Q: The target is a tail assembly chaperone from Gordonia, possibly just one domain of it: MAKHIITPADSPDVQVEFEIPRAGKAPLEFTVPRIDYSADFEKRLADWAGERMKVTQDGDGADVVPDPISDREAIIAQLRIAGNLKAATVKQIETLTNGELNQIYGIWTEQSKVTVGESEASDS

The starting design is a 94-residue minibinder: SKVSKKKKEIVKKYMDNIAEFSDDSKPNLRPFYFSVLARQSILMIFKILGIKKSDEKRKEIYKVLRKVIKNRKNPKKFKKDIIELLKLLKSLID

Predicted starting complex, target first:
Amino acid sequence: MAKHIITPADSPDVQVEFEIPRAGKAPLEFTVPRIDYSADFEKRLADWAGERMKVTQDGDGADVVPDPISDREAIIAQLRIAGNLKAATVKQIETLTNGELNQIYGIWTEQSKVTVGESEASDS
Amino acid sequence: SKVSKKKKEIVKKYMDNIAEFSDDSKPNLRPFYFSVLARQSILMIFKILGIKKSDEKRKEIYKVLRKVIKNRKNPKKFKKDIIELLKLLKSLID
């Protein structure tokens, strides 16, 4: 019987590559694995969200309740966590418009869905 | 027992954040990560309002949240369950 060959997480076949051209500058480039190939992604996202949502203290000792996590912040956190992106790359991603970020997120989730979502949607 | 105006405003921000998941005009919200982000918003609402783990309404809200997550791939059920969830959350500040 033939062995079933599994695509490993470090394969280039499961990496999603992005390039954002910028006038007069080098393009912004980064790579993020498909969601299902990102180790412990849901746990790591939950850990980040839990830390982000902690009540803190101001200089006078009064409670500071954080604002909700916006879509923009959530998208950037997901890319950072899944791609293990360097701080310099994240800082550049933080300068993108919502339109650019929504395109990136749409592509990333769609390519990830083809691997996981289509199979799970068929079974559900 | 009365919820202050400041606390109501903060809770409403978190409820609006959850409501975005039911908005069909915003394609950037995906049910895939709903359980992570919405759960944290609900936990914050409970913390702001001082609602303890033993509270029966808190238990009811979590029951509906599990239903939202279970049915998240059916767009009609997902939207319906989010609306139910928001009604329960609203009752905490009425």

Where do they meet?

A: The binder's second helix lies against the target's helical residues Phe41, Leu45, Ala46, Ala49 and Met53. Its first helix meets a target loop running through Val65, Pro68 and Ile69. All structures and outcomes here are computed from modelled interfaces, not measured. Each variant is compared with the baseline, the best design so far.

Q: Does binding go down with Y14L and I48T?

A: Yes, it is predicted to fall. Tyr14, in the first helix, rests on the target's Met53 and Pro68 and hydrogen-bonds to the Pro66 backbone, while Ile48, in the second, touches Val65. The variant has no reliable placement. Either smaller side chain could undermine the grip on that loop.

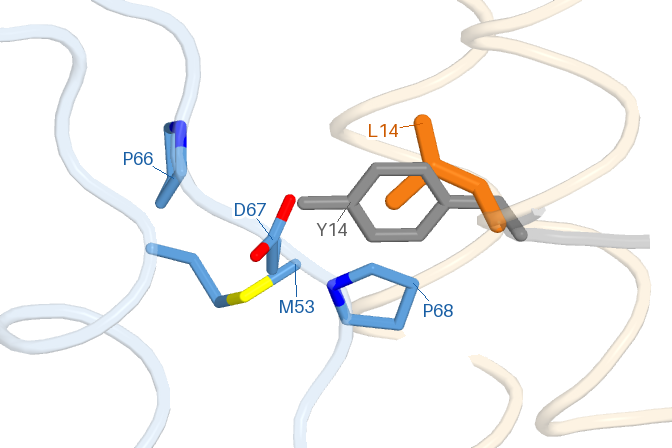
Y14L near the target's Met53, Pro66 and Pro68, with the variant overlaid on the earlier pose (old side chain gray, new orange, target blue). Only one of the repeated predictions is pictured each time, with dashes for its possible hydrogen bonds; the text follows the consensus of the predictions, so the two can differ.

Q: Is binding impaired by F32Y and Y33S?

A: No, it is predicted to improve, and this becomes the baseline. Early in the second helix, Tyr32 keeps phenylalanine's contacts with the target's Ile35 and Phe41. Ser33 gives up tyrosine's packing against Gln78 and Tyr105, only grazing Gln78. The binder shifts, perhaps settling better with less bulk, but neither mutation can be credited alone.

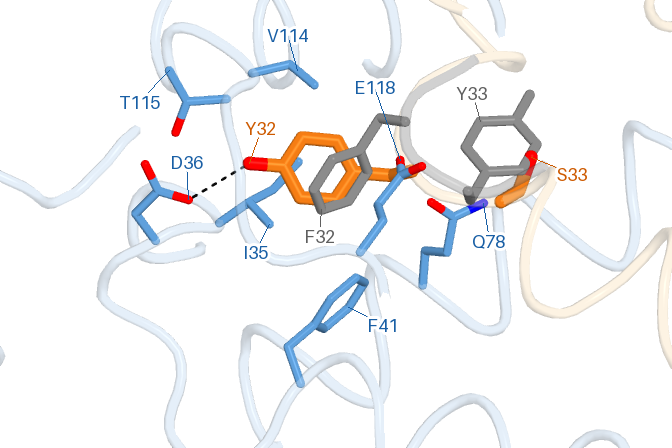
F32Y and Y33S near the target's Ile35, Phe41 and Gln78.

Q: Does V36I sacrifice binding strength?

A: No, predicted strength rises, and Ile36 is carried forward. This second-helix position still sits on the target's Leu45 and Ala46 and now reaches Glu42. The extra carbon probably fills the space better.

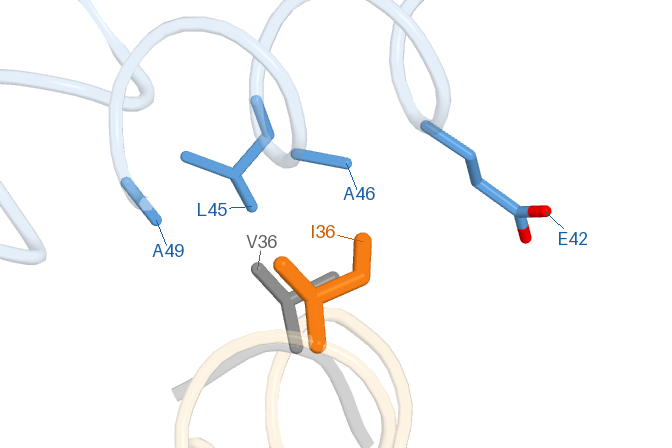
V36I beside the target's Glu42, Leu45 and Ala46.

Q: Does the N28Q, I36Q variant gain or lose affinity?

A: It loses a great deal in the prediction, with no dependable pose. Asn28, in the loop before the second helix, only brushes the target's Tyr105. Replacing Ile36 with a polar amide beside the target's Leu45 and Ala46 is the likelier cause, though the pairing leaves that open.

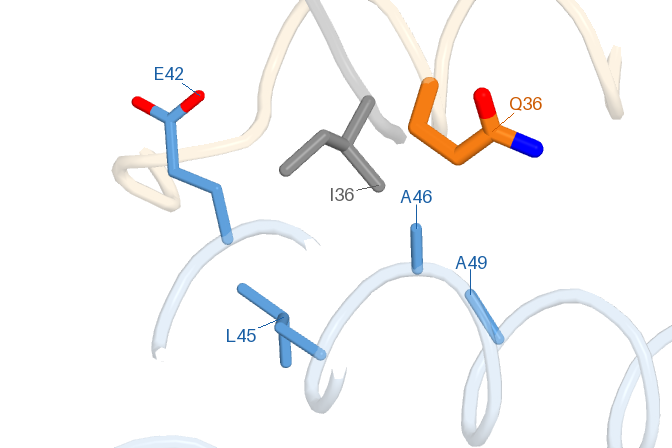
I36Q beside the target's Glu42, Leu45 and Ala46.

Q: Tell me what I48L and K77R do to affinity.

A: They lower predicted affinity sharply. Leu48 touches the target's Val65 as isoleucine does, and position 77, in the fourth helix, has no lasting contact either way. Yet the binder moves, and its loop residues Pro27 and Leu29 leave the target's Ile75, Asn102 and Asp71. The local contacts don't explain why.

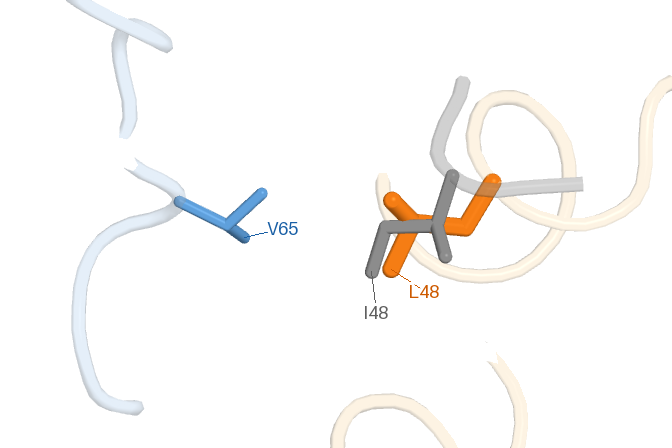
I48L beside the target's Val65.

Q: Does Q40V bring binding down?

A: Yes, steeply, in the model. Gln40, midway along the second helix, lies on the target's Ala49. Valine meets Met53 instead, and as the pose shifts, the binder's Ile36 loses Glu42. A side chain that branches close to the backbone may fit here less well than flexible glutamine.

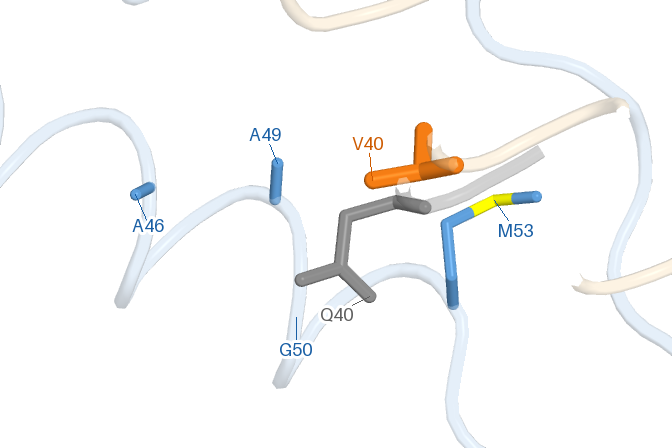
Q40V near the target's Ala49 and Met53.

Q: Do Y32T and K73F impair binding?

A: Yes, severely, by prediction. In this baseline Tyr32 leans on the target's Ile35 and Thr109, while threonine holds on to nothing. Loop position 73 now has no stable contact, as lysine or phenylalanine. Losing the ring at 32 is the more apparent cause.

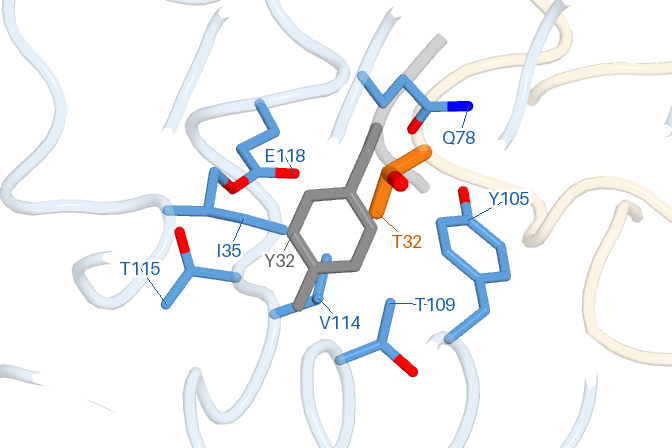
Y32T near the target's Ile35, Tyr105 and Thr109.

Q: Is strength sacrificed with P27V and N74H?

A: Yes, much of the computed strength goes. Pro27 nestles against the target's Ile75 and Asn102, and valine keeps neither. Loop position 74 stays clear of the target. The binder's Lys26 gains a salt bridge to Asp71, evidently too little to compensate. Proline's rigidity may hold its loop in place.

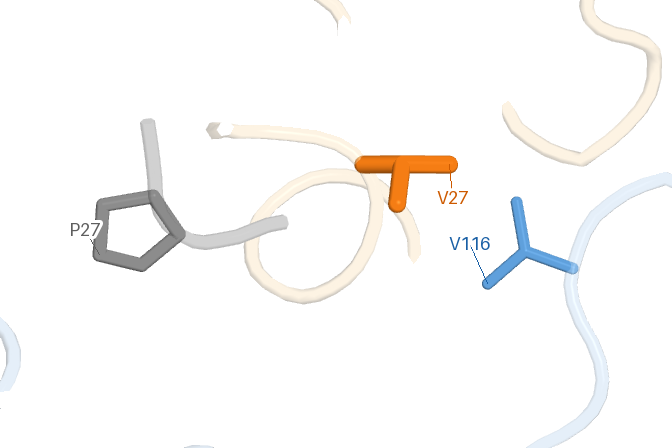
P27V near the target's Val116, with the old binder overlaid on the new pose.

Q: Does E20M gain or lose affinity against the baseline?

A: It is expected to lose heavily. Glu20, in the first helix, sits near the target's like-charged Asp71, and methionine replaces that repulsion with packing. That sounds helpful, but the binder's Pro27 and Leu29 come away from Ile75 and Asp71. Those losses may outweigh the local gain.

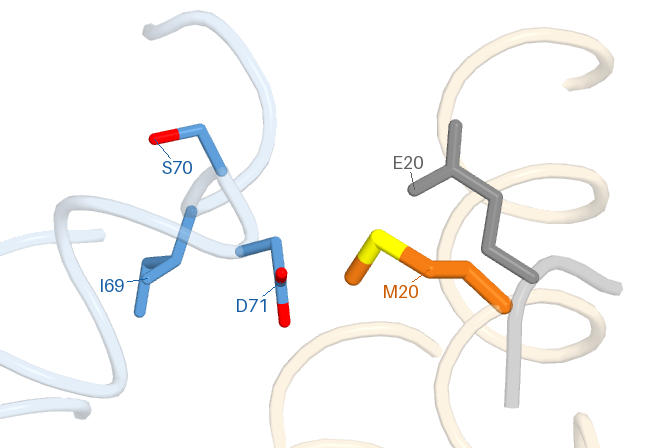
E20M near the target's Ile69, Ser70 and Asp71.

Q: What do K73F and N74D do to affinity?

A: They cut predicted affinity greatly. Neither loop position holds the target before or after, but the binder shifts, and its Pro27, Leu29 and Gln40 lose their hold on Ile75, Asp71 and Ala49. The effect seems indirect, and the contacts offer no cause.

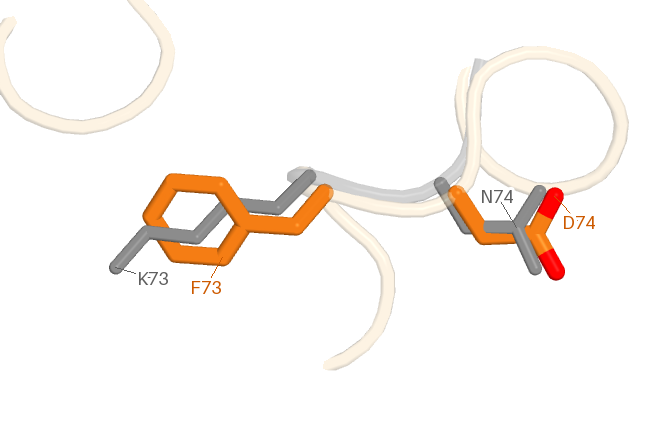
K73F and N74D, with the old binder overlaid on the new pose and no target residue close enough to draw.

Q: After R30S and S41Y, does binding go down?

A: No, it goes up in the prediction, making this the baseline. Arg30, just before the second helix, has no firm partner. Serine hydrogen-bonds to the target's Tyr105 through both side chain and backbone, and touches Thr109. Within that helix, Ser41 barely reaches Met53, whereas tyrosine rests on it and hydrogen-bonds to the Ile69 backbone. The first helix also repositions, bringing its Lys6 to the target's Asp63. Both mutations plausibly contribute.

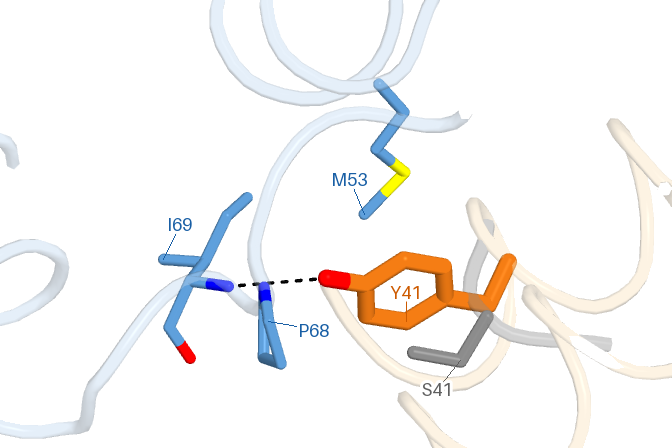
S41Y beside the target's Met53, Pro68 and Ile69.

Q: Is binding impaired by L43E and R72I?

A: Yes, the predicted damage is large. Leu43, in the second helix, and Arg72, in a loop, skim the target's Ser124 and Asp71, and neither replacement keeps contact. The first helix slips off Asp63. Adding a negative charge and removing a positive one may suit this acidic target poorly.

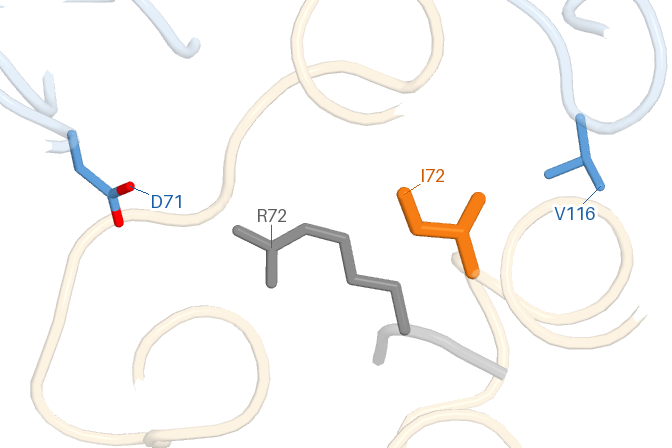
R72I near the target's Asp71 and Val116.

Q: Does S33P cost binding strength?

A: Yes, the modelled loss is large, and no convincing pose emerges. In this baseline Ser33 hydrogen-bonds to the target's Gln78 and Tyr105. Proline lacks the hydroxyl and may also distort the start of the second helix.

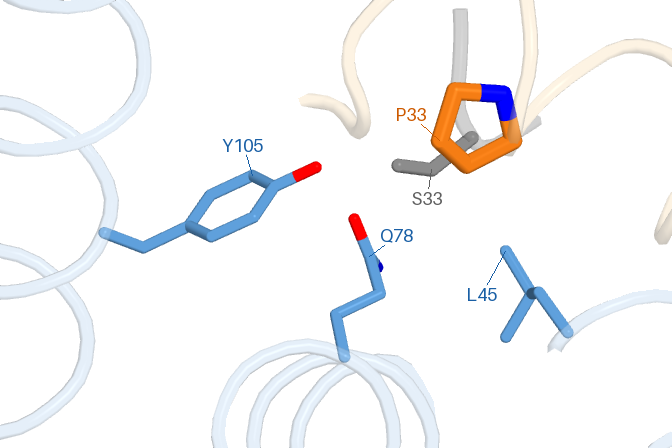
S33P near the target's Leu45, Gln78 and Tyr105.

Q: Does the S30V, R66N variant gain or lose affinity?

A: It loses substantially, as computed. Ser30's hydrogen bonds to the target's Tyr105 disappear, as does the salt bridge from third-helix Arg66 to the target's Glu120, and the binder shifts. Valine has no hydroxyl and asparagine no charge, so either could be responsible.

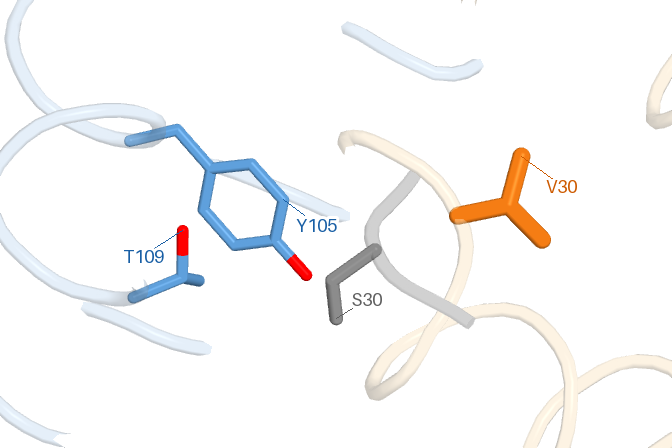
S30V near the target's Tyr105 and Thr109.

Q: Tell me what E20Y does to affinity.

A: It leaves predicted affinity about level, so Glu20 stays. In the current pose, glutamate and tyrosine both lie against the target's Pro68, and the ring adds no new partner. The methionine result comes from an earlier baseline, so the two aren't directly comparable.

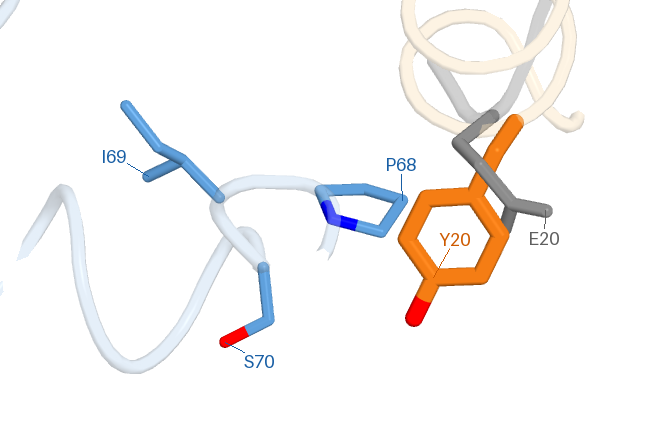
E20Y near the target's Pro68, Ile69 and Ser70.

Q: Does binding drop with Q40I?

A: Yes, drastically in the prediction, with no trustworthy placement. Gln40 now spans the target's Ala46, Ala49 and Met53. Isoleucine, like valine, branches near the backbone and lacks the amide, which suggests that being hydrophobic is not enough here.

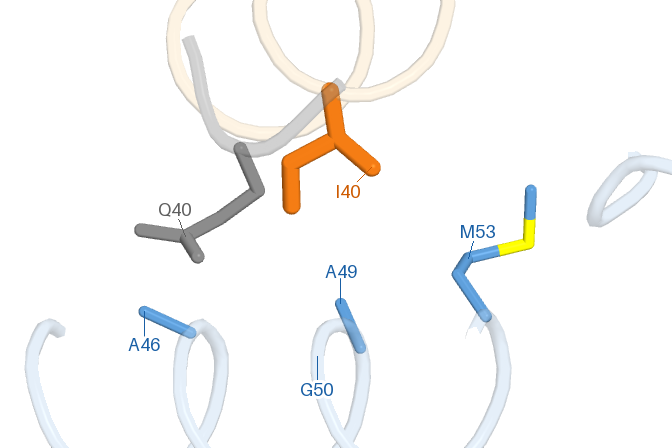
Q40I near the target's Ala46, Ala49 and Met53.

Q: Do I10P and N28E impair binding?

A: Yes, predicted binding is much weaker. First-helix Ile10 covers the target's Asp63 and Val65, while proline keeps only Val65 and could disrupt the helix. Asn28 lightly touches the target's Asp71, Ile75, Asn102 and Tyr105, and glutamate retains only Tyr105. The pose moves, and this variant cannot apportion the blame.

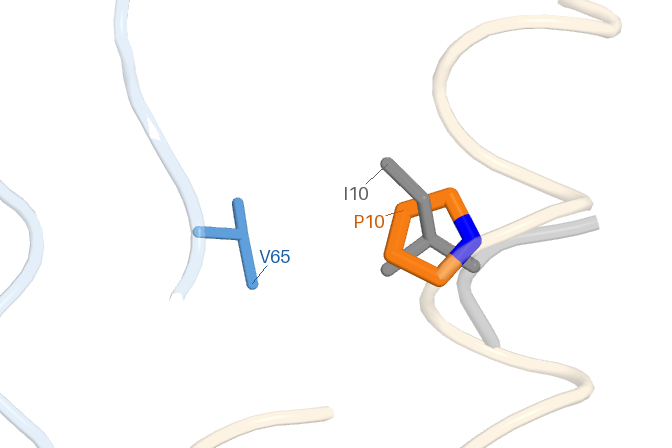
I10P near the target's Val65, with the old binder overlaid on the new pose.

Q: Does N28E alone sacrifice strength?

A: Yes, it suffices for a large predicted loss. Glu28 again only grazes the target's Tyr105, and the first helix's Lys6 leaves Asp63 even without the proline. Repulsion from the target's Asp71 may displace the loop, and the binder with it.

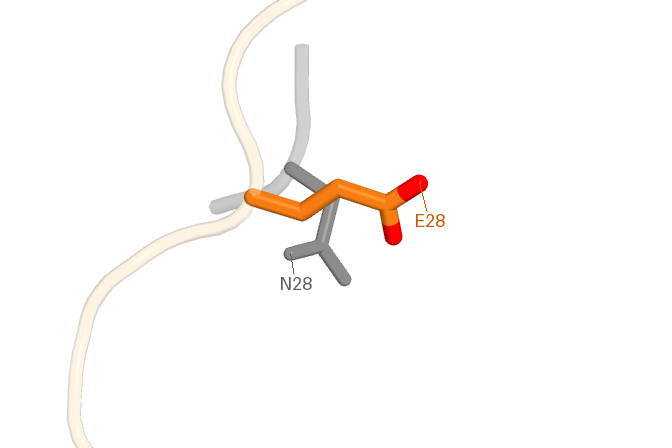
N28E, with the old binder overlaid on the new pose and no target residue close enough to draw.

Q: Does Y32T by itself gain or lose affinity?

A: It loses markedly in the model. Tyr32 now lies against the target's Ile35, Phe41 and Val114 and hydrogen-bonds to Glu42. Threonine touches only Phe41 and Glu42, without that bond, and the binder shifts. This supports a need for the large ring.

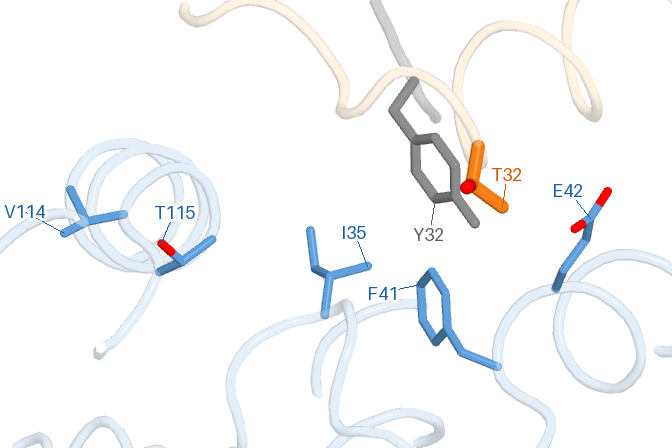
Y32T near the target's Ile35, Phe41, Glu42 and Val114.

Q: Which design is best overall?

A: The one carrying R30S, F32Y, Y33S, V36I and S41Y. It is predicted to bind far better than the start, with a confidently modelled interface: SKVSKKKKEIVKKYMDNIAEFSDDSKPNLSPYSFSILARQYILMIFKILGIKKSDEKRKEIYKVLRKVIKNRKNPKKFKKDIIELLKLLKSLID

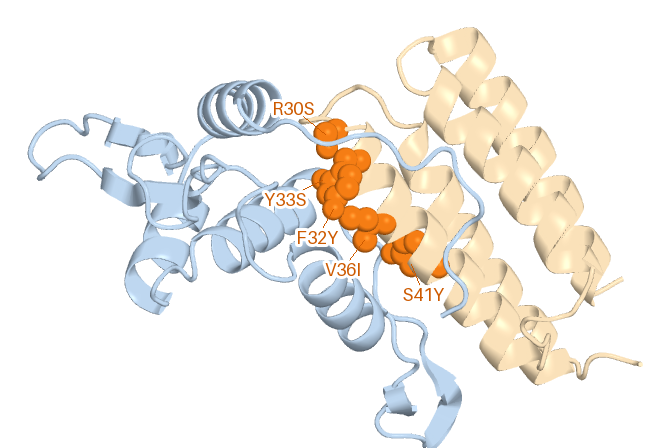
The final complex, with the target pale blue, the binder pale orange and side chains that differ from the start as orange spheres.

Q: What does this target want from a binder?

A: The predictions favor a second helix with an aromatic ring at 32 against the target's Ile35, Phe41 and Val114, isoleucine at 36 on Leu45 and Ala46, and glutamine at 40 across Ala49 and Met53. They also favor tyrosine at 41, reaching Met53 and the Ile69 backbone, and small hydroxyl side chains at 30 and 33 for Tyr105 and Gln78, although those three each arrive with a partner mutation.

Around that core, the modelled interface uses the binder's Pro27 on the target's Ile75, Ile10 and Tyr14 on Val65, and the positive Lys6 and Arg66 opposite Asp63 and Glu120. The predictions argue against threonine at 32, proline at 33, valine or isoleucine at 40, and glutamate at 28. They also counsel caution at positions away from the target, since mutations there can move the whole binder.